# A nanobody against an ArsR/SmtB family metalloregulator

The target is an ArsR/SmtB family metalloregulatory transcription factor from Alphaproteobacteria.

Target sequence: MKQTVFFQVLSDETRLRAISLMADEGELCVCELVHALGLSQPKISRHMASMREAGVLVQRRHAQWMFYRIDPALPDWQARAIQAAIDGTRDEAIIRRDKACLKAMKNRPERCSAA

Starting nanobody, numbered sequentially along the chain: EVQLVESGGGLVQPGGSLRLSCAASGFPIRRADMSWVRQAPGKGLEWIGRILFLGSPHYNPSLKSLVTISRDNSKNTLYLQMNSLRAEDTATYYCARADGFARYELEGLDIWGQGTTVTVSS

Here is the predicted structure of the unmutated complex.
Amino acid sequence: MKQTVFFQVLSDETRLRAISLMADEGELCVCELVHALGLSQPKISRHMASMREAGVLVQRRHAQWMFYRIDPALPDWQARAIQAAIDGTRDEAIIRRDKACLKAMKNRPERCSAA
Amino acid sequence: EVQLVESGGGLVQPGGSLRLSCAASGFPIRRADMSWVRQAPGKGLEWIGRILFLGSPHYNPSLKSLVTISRDNSKNTLYLQMNSLRAEDTATYYCARADGFARYELEGLDIWGQGTTVTVSS
């Protein structure tokens, strides 16, 4: 059943943390997620790929960076479920720590080319 | 046909409040990042803020205490609430849709409304 694939995306702590950050920021690159979540780049990259394959994320390349965001074309029920998961975890200490860590990050990638 | 139409502008006294509306057609705003931008007479564009498709708002720090962006997905309408208005807030106000990925400011705005004029005069 395809619906269980979507809920499996939400059933992982690392993916929930990444989703919370991307929902708040709009888009993030792997380097920003590595910094905020404190996990290895290969592990973060596998989570991003898993969420993209499940249809939860879309990606874009800019210069040397791969950026991810929650797919605006998600079915409405999935977008509502994601919002509920974010609301239910908003006050968790690790979520707050992740957001503070990202806010303090230096040398974040540029989102667009100068011109 | 994709279209954005702003309304609610007009004359208001200093210290007053005003709510602008942006009616969208041809696409659902619940699937888009939406921005407000203003242009004072003879000046360049100034980004006011944005609401991401999941509802997270982002504001120009210099305006954060004065404005609130909201939306009603069932009416396909974006709102800008402005409080404690000053003469320097006199401008044409535009809503715009962000193209593709979220952008923090003026970049990537692919669809614009025609604007609604707000005049703050004592």

All structures and binding outcomes described here are computed rather than measured.

## The CDR2 and CDR3 loops

One would expect the F53N+H58Y+G100N mutant to bind far more weakly than the starting design. Originally, binder Phe53 rests on target Ile70 and Pro72, while binder His58 and Gly100 hydrogen-bond to target Asp24 and Arg69, respectively. The mutant has no reliable pose. Losing the nonpolar phenyl ring may matter, but the three effects cannot be separated.

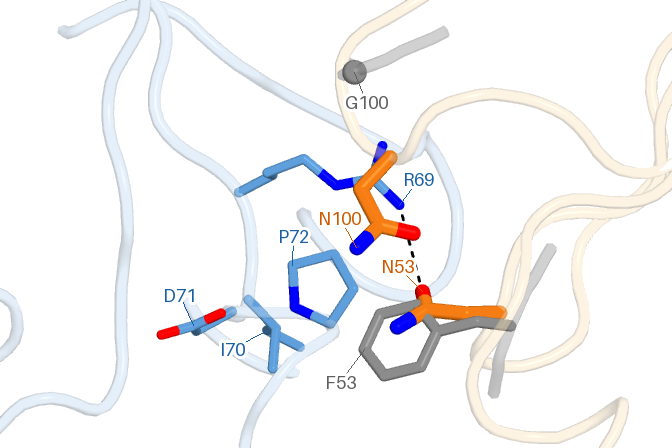
F53N and G100N near target Arg69, Ile70 and Pro72, with old side chains gray, new ones orange and target residues blue. Here and below, any dashes link polar atoms that lie close in one sampled model; the text follows the consensus of the predictions, so the two can differ.

With F101V, the predicted hold on the target is essentially unchanged. Binder Phe101 covers target Val58, Gln59, Arg60 and Arg69, whereas valine only grazes the arginines. A new salt bridge from binder Arg31 to target Asp76 may compensate. The mutation is not kept.

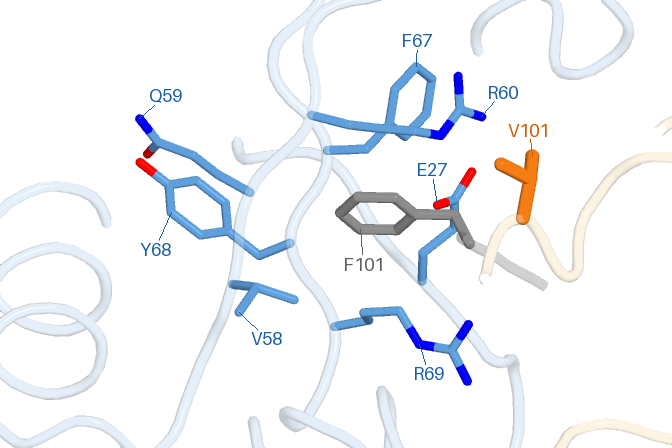
F101V beside target Val58, Gln59, Arg60 and Arg69.

If P57T is applied, binding is predicted to go up, and this mutant becomes the running best. Neither residue makes a lasting target contact, although binder Arg31 gains a salt bridge to target Asp76. Replacing the rigid proline may help indirectly, by letting CDR2 settle differently.

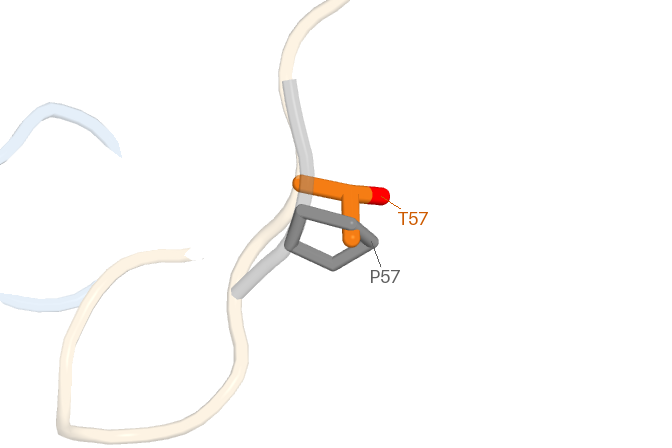
P57T, with no target residue near enough to be drawn.

## Around target Arg69, Ile70 and Pro72

The L54I mutant is modelled as a far looser binder than the running best. Binder Leu54 lies against target Ile70, but with isoleucine the complex cannot be placed with confidence. Since the two side chains are equal in size and both nonpolar, shape appears to matter here.

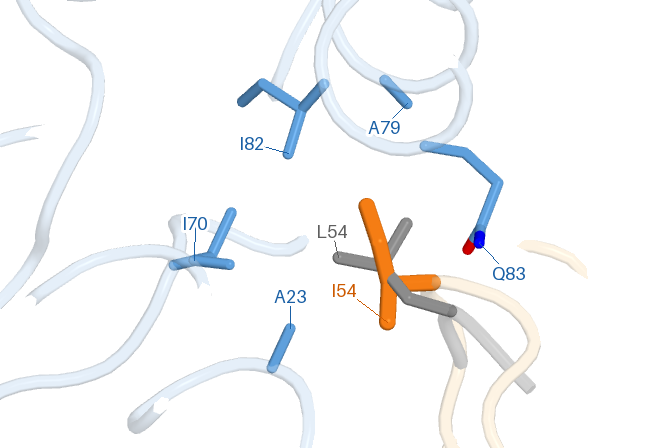
L54I among target Ala23, Ile70 and Ile82.

R31H+L52Q renders the binder much less sticky in the prediction. Binder Arg31 pairs with target Asp76 and hydrogen-bonds to the target backbone at Pro72 and Leu74; the shorter, mostly neutral histidine merely brushes Pro72. Binder Gln52 trades leucine's packing against target Glu25 for hydrogen bonds to the backbone of Asp24 and Gly26. The new bonds apparently do not repay the losses.

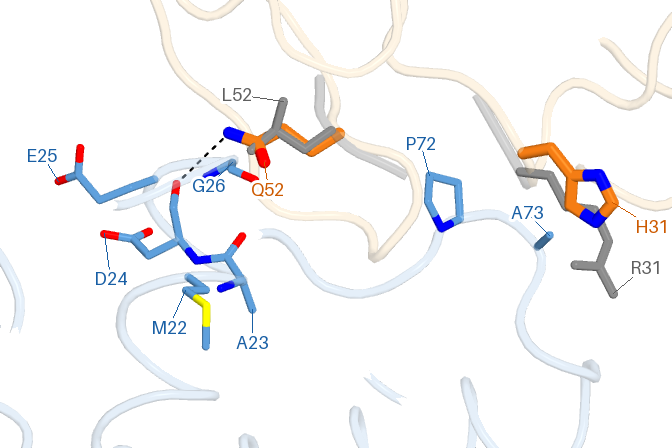
R31H+L52Q with target Asp24, Glu25, Gly26 and Pro72.

The D33Q mutant is expected to bind far more weakly than the running best. Binder Asp33 forms a salt bridge with target Arg69, while glutamine finds no stable partner. A neutral amide seems a poor substitute for the negative charge.

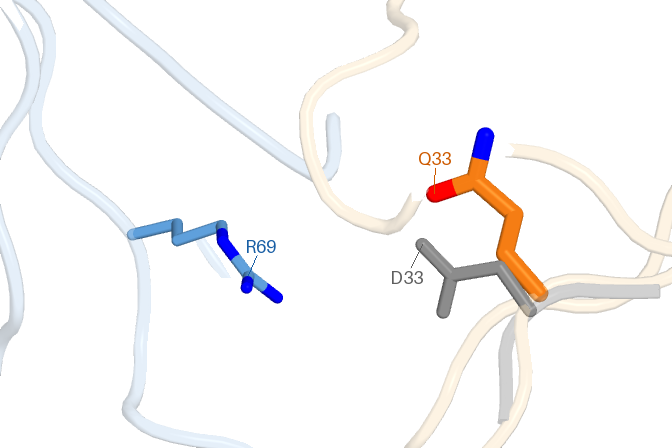
D33Q opposite target Arg69.

With L54E, the computed hold loosens greatly. Leucine's contact with target Ile70 gives way to an uncertain pose. A carboxylate is costly to strip of water, and this largely nonpolar patch probably offers little in return.

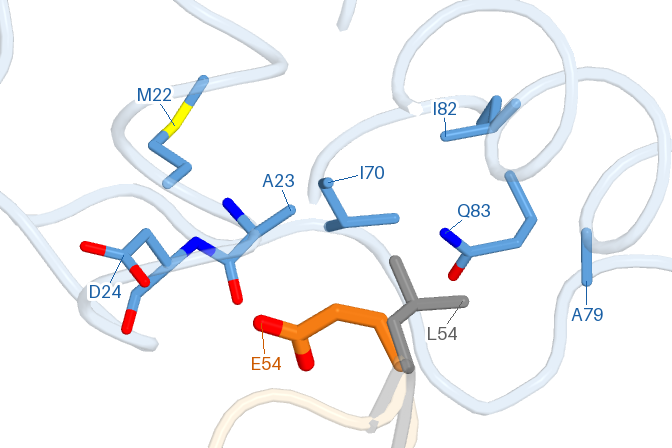
L54E laid onto the earlier design's pose, near target Ala23, Ile70 and Ile82.

If L52T+L54T+Y104Q is applied, predicted binding falls sharply. The binder's two leucines had touched target Glu25 and Ile70, and its Tyr104 had lain against target Arg111 and Cys112. No dependable pose emerges, plausibly because all three replacements offer less nonpolar surface.

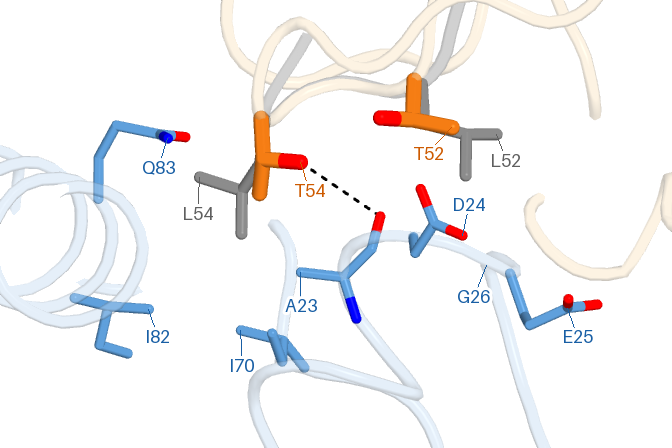
L52T and L54T near target Asp24, Glu25 and Ile70.

D33F+F53L+Y104K yields a far looser binder in the model. It removes the charge that pairs with target Arg69, along with the rings that meet target Ile70, Pro72, Arg111 and Cys112. The resulting pose is unreliable, and no single mutation can be blamed.

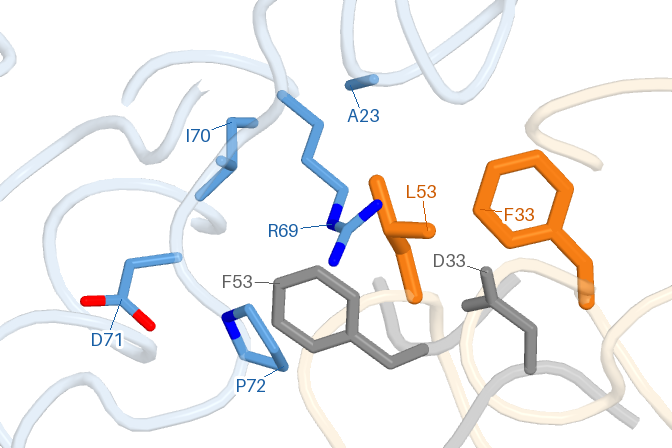
D33F and F53L beside target Arg69, Ile70 and Pro72.

F53I is predicted to make the binder less sticky. Isoleucine still reaches target Ile70 and Pro72, but binder Arg31 loses its hydrogen bond to the Pro72 backbone. Aromatic rings stack well on proline, which may explain the preference for phenylalanine.

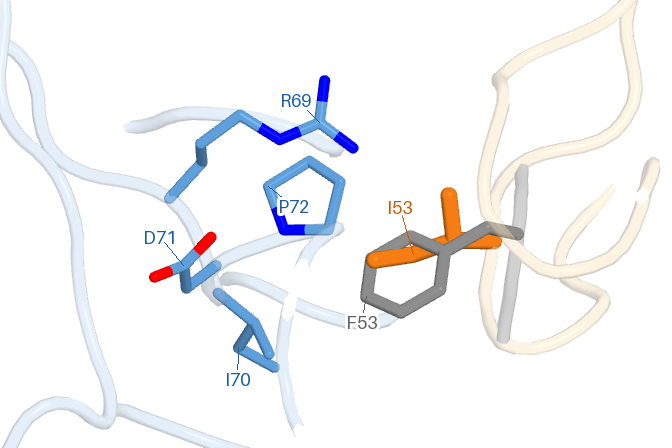
F53I against target Ile70 and Pro72.

## The helix bearing target Ala23 and Asp24

One would expect S56Y to bind more weakly than the running best, which still carries only P57T. Binder Ser56 hydrogen-bonds to both the side chain and backbone of target Asp24. Tyrosine instead leans on target Ala23 and Asp24 and bonds to Gln83, apparently an unfavorable exchange.

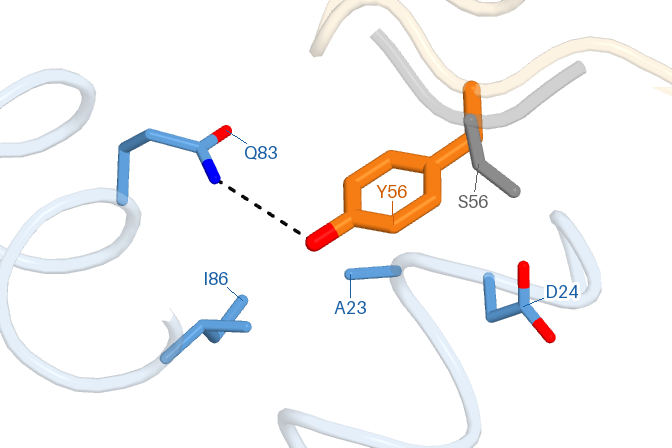
S56Y near target Ala23, Asp24 and Gln83.

With S56F+G100K+R103S, the predicted hold tightens, and all three mutations enter the running best. Binder Phe56 covers target Ala23 and Asp24 without serine's hydrogen bonds. Binder Lys100 and Ser103 make no lasting contact, and the backbone bond to target Arg69 passes from binder Gly100 to Phe101. Removing binder Arg103 sacrifices a salt bridge to target Glu32 but may relieve repulsion from target Arg108. Binder Arg50 and His58 also gain contacts with target Glu25. Which mutation drives the gain is unresolved.

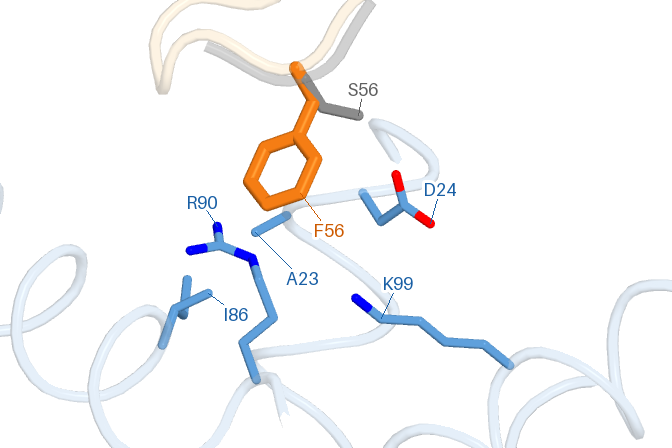
S56F near target Ala23, Asp24 and Ile86.

## CDR3 and target Glu27, Arg60 and Arg111

If A102D+S103R is applied, computed binding drops steeply. Binder Asp102, like the alanine before it, only skims the target, but it brings a negative charge near target Glu27. Binder Arg103 bonds to the backbone of target Arg111 while approaching the positive Arg60. Repulsion may explain why binder Phe101 and Tyr104 lose their hydrogen bonds to target Arg69 and Glu27.

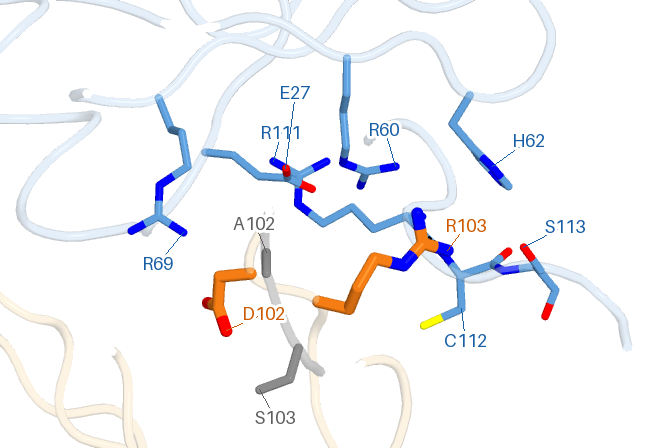
A102D+S103R among target Glu27, Arg60, Arg69 and Arg111.

The F56N+F101H+Y104D mutant is predicted to be a much looser binder than the running best. Binder Asn56 gains a hydrogen bond to target Asp24. However, binder His101 retains only target Arg60 from phenylalanine's broad footprint, and Asp104 gives up tyrosine's contacts with target Glu27, Arg111 and Cys112. The diminished CDR3 packing is a likely cause.

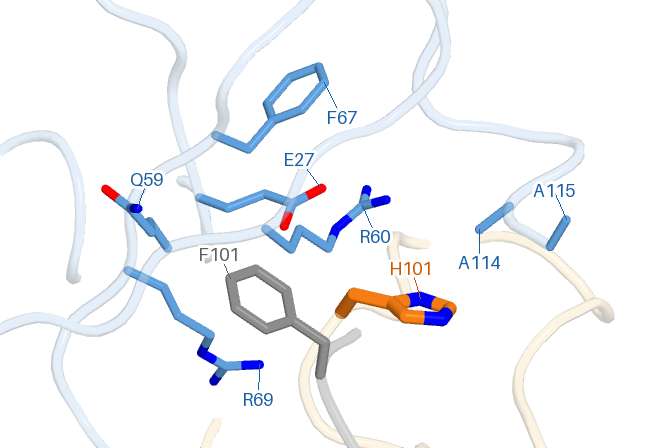
F101H beside target Glu27, Arg60 and Arg69.

R31Q+S103R leaves the modelled binder about as sticky as before and is not kept. Binder Gln31 rests on target Pro72, forgoing the salt bridge to Asp76. Binder Arg103 now pairs with target Glu32 and lies against Glu27 and Phe67, though close to the target's positive Arg108 and Arg111. Gains and losses may cancel.

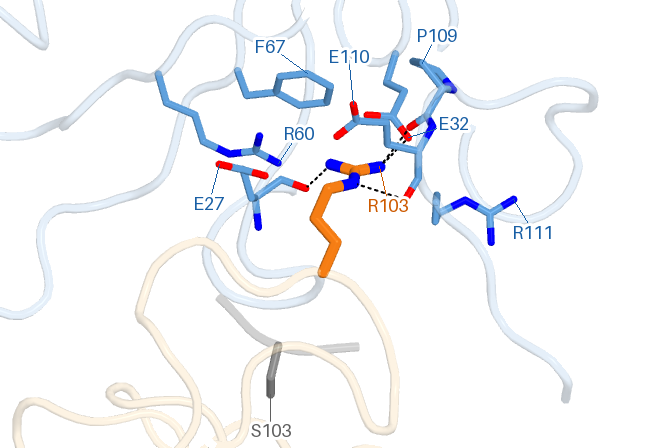
S103R near target Glu27, Glu32, Phe67 and Arg111, with the old binder laid onto the new pose.

One would expect F101Y+Y104H+E107D to bind far more weakly than the running best. Binder Tyr101 packs only against target Val58, and its backbone bond shifts from Arg69 to Arg60. Binder His104 keeps target Arg111 but loses Glu27 and Cys112, while the shortened Asp107 scarcely reaches Cys112. Together, these modest substitutions seem to spoil a close fit.

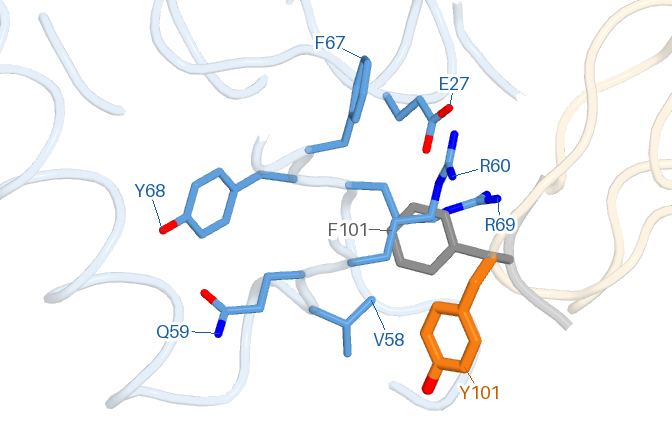
F101Y beside target Val58, Arg60 and Arg69.

With S103R+Y104F, the predicted hold loosens. Binder Arg103 again pairs with target Glu32 amid like charges. Lacking a hydroxyl, binder Phe104 loses the hydrogen bond to target Glu27 and sits against Glu110 and Arg111, while binder Phe101 lets go of target Arg69. The hydroxyl may matter, though its effect is not isolated.

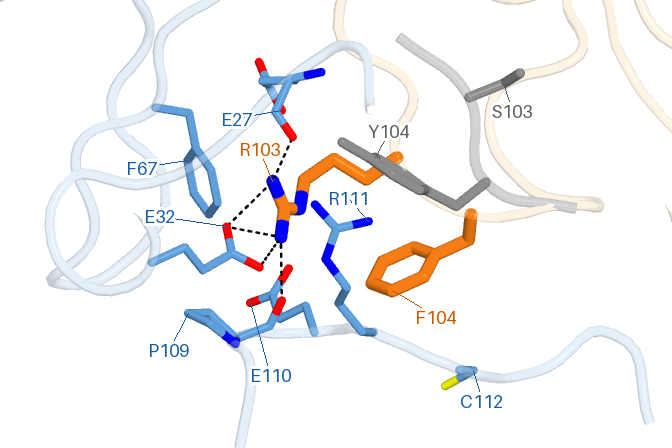
S103R+Y104F near target Glu27, Glu32 and Arg111, with the old binder laid onto the new pose.

## CDR1 and the loop at target Pro72

If R31Q+F56A is applied, binding is expected to rise, and the mutant becomes the running best. Binder Gln31 settles on target Pro72, replacing arginine's bonds to Ala73, Leu74 and Asp76. Binder Ala56 keeps target Asp24 but releases Ala23. These changes are mostly losses, so the contacts do not explain the gain.

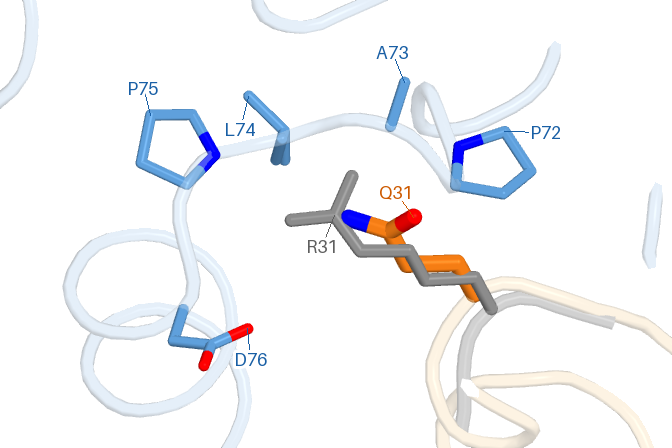
R31Q beside target Pro72, Ala73, Leu74 and Asp76.

Q31R+F101L+Y104F gives a looser predicted binder than the running best. Binder Arg31 recovers its salt bridge to target Asp76. Binder Leu101, however, stops packing against target Arg60 and moves its backbone bond there from Arg69, and binder Phe104 loses target Glu27. The restored charge pair apparently cannot offset the CDR3 changes.

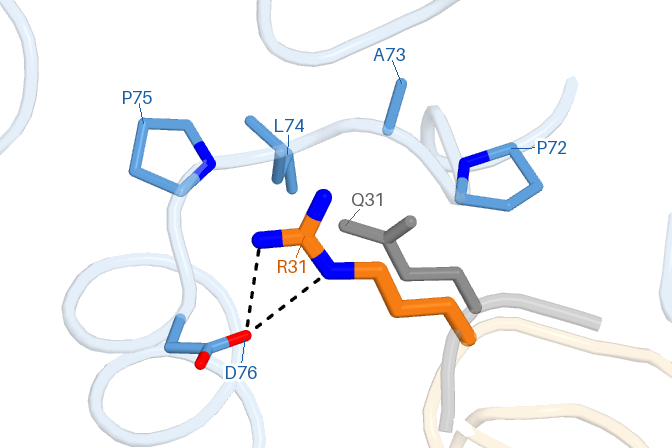
Q31R beside target Pro72 and Asp76.

## The interface as a whole

The best design carries R31Q+S56A+P57T+G100K+R103S. It is predicted to bind far more tightly than the starting nanobody, with a confidently modelled interface.

Final sequence: EVQLVESGGGLVQPGGSLRLSCAASGFPIRQADMSWVRQAPGKGLEWIGRILFLGATHYNPSLKSLVTISRDNSKNTLYLQMNSLRAEDTATYYCARADKFASYELEGLDIWGQGTTVTVSS

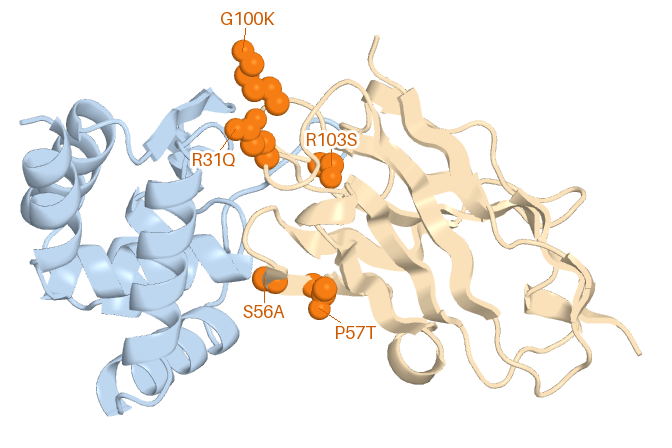
The final complex, with the target pale blue, the binder pale orange and side chains that differ from the start as orange spheres.

The predictions favor a binder with an acidic Asp33 opposite target Arg69, an aromatic Phe53 over target Ile70 and Pro72, and Leu54 against Ile70. Single mutations support each choice and argue against a neutral amide at 33, isoleucine at 53 or 54, and a negative charge at 54. In the final model, binder Arg30 also pairs with target Asp76, and binder Arg50 and His58 hold the target backbone at Glu25 and Asp24.

In CDR3, the predictions favor binder Phe101 against target Val58 and Arg60, and binder Tyr104 bridging target Glu27 and Arg111. That evidence comes from combined mutations, and valine is tolerated at 101 in the starting design, so the firmest advice is to avoid replacing both rings together.

Elsewhere in the binder, the predictions favor threonine at 57 and, in combination, glutamine at 31, alanine at 56, lysine at 100 and serine at 103. An extra salt bridge is not reliably a gain: the best design does without those available to binder Arg31 and Arg103, while keeping the one at Asp33 and the nonpolar packing beside it.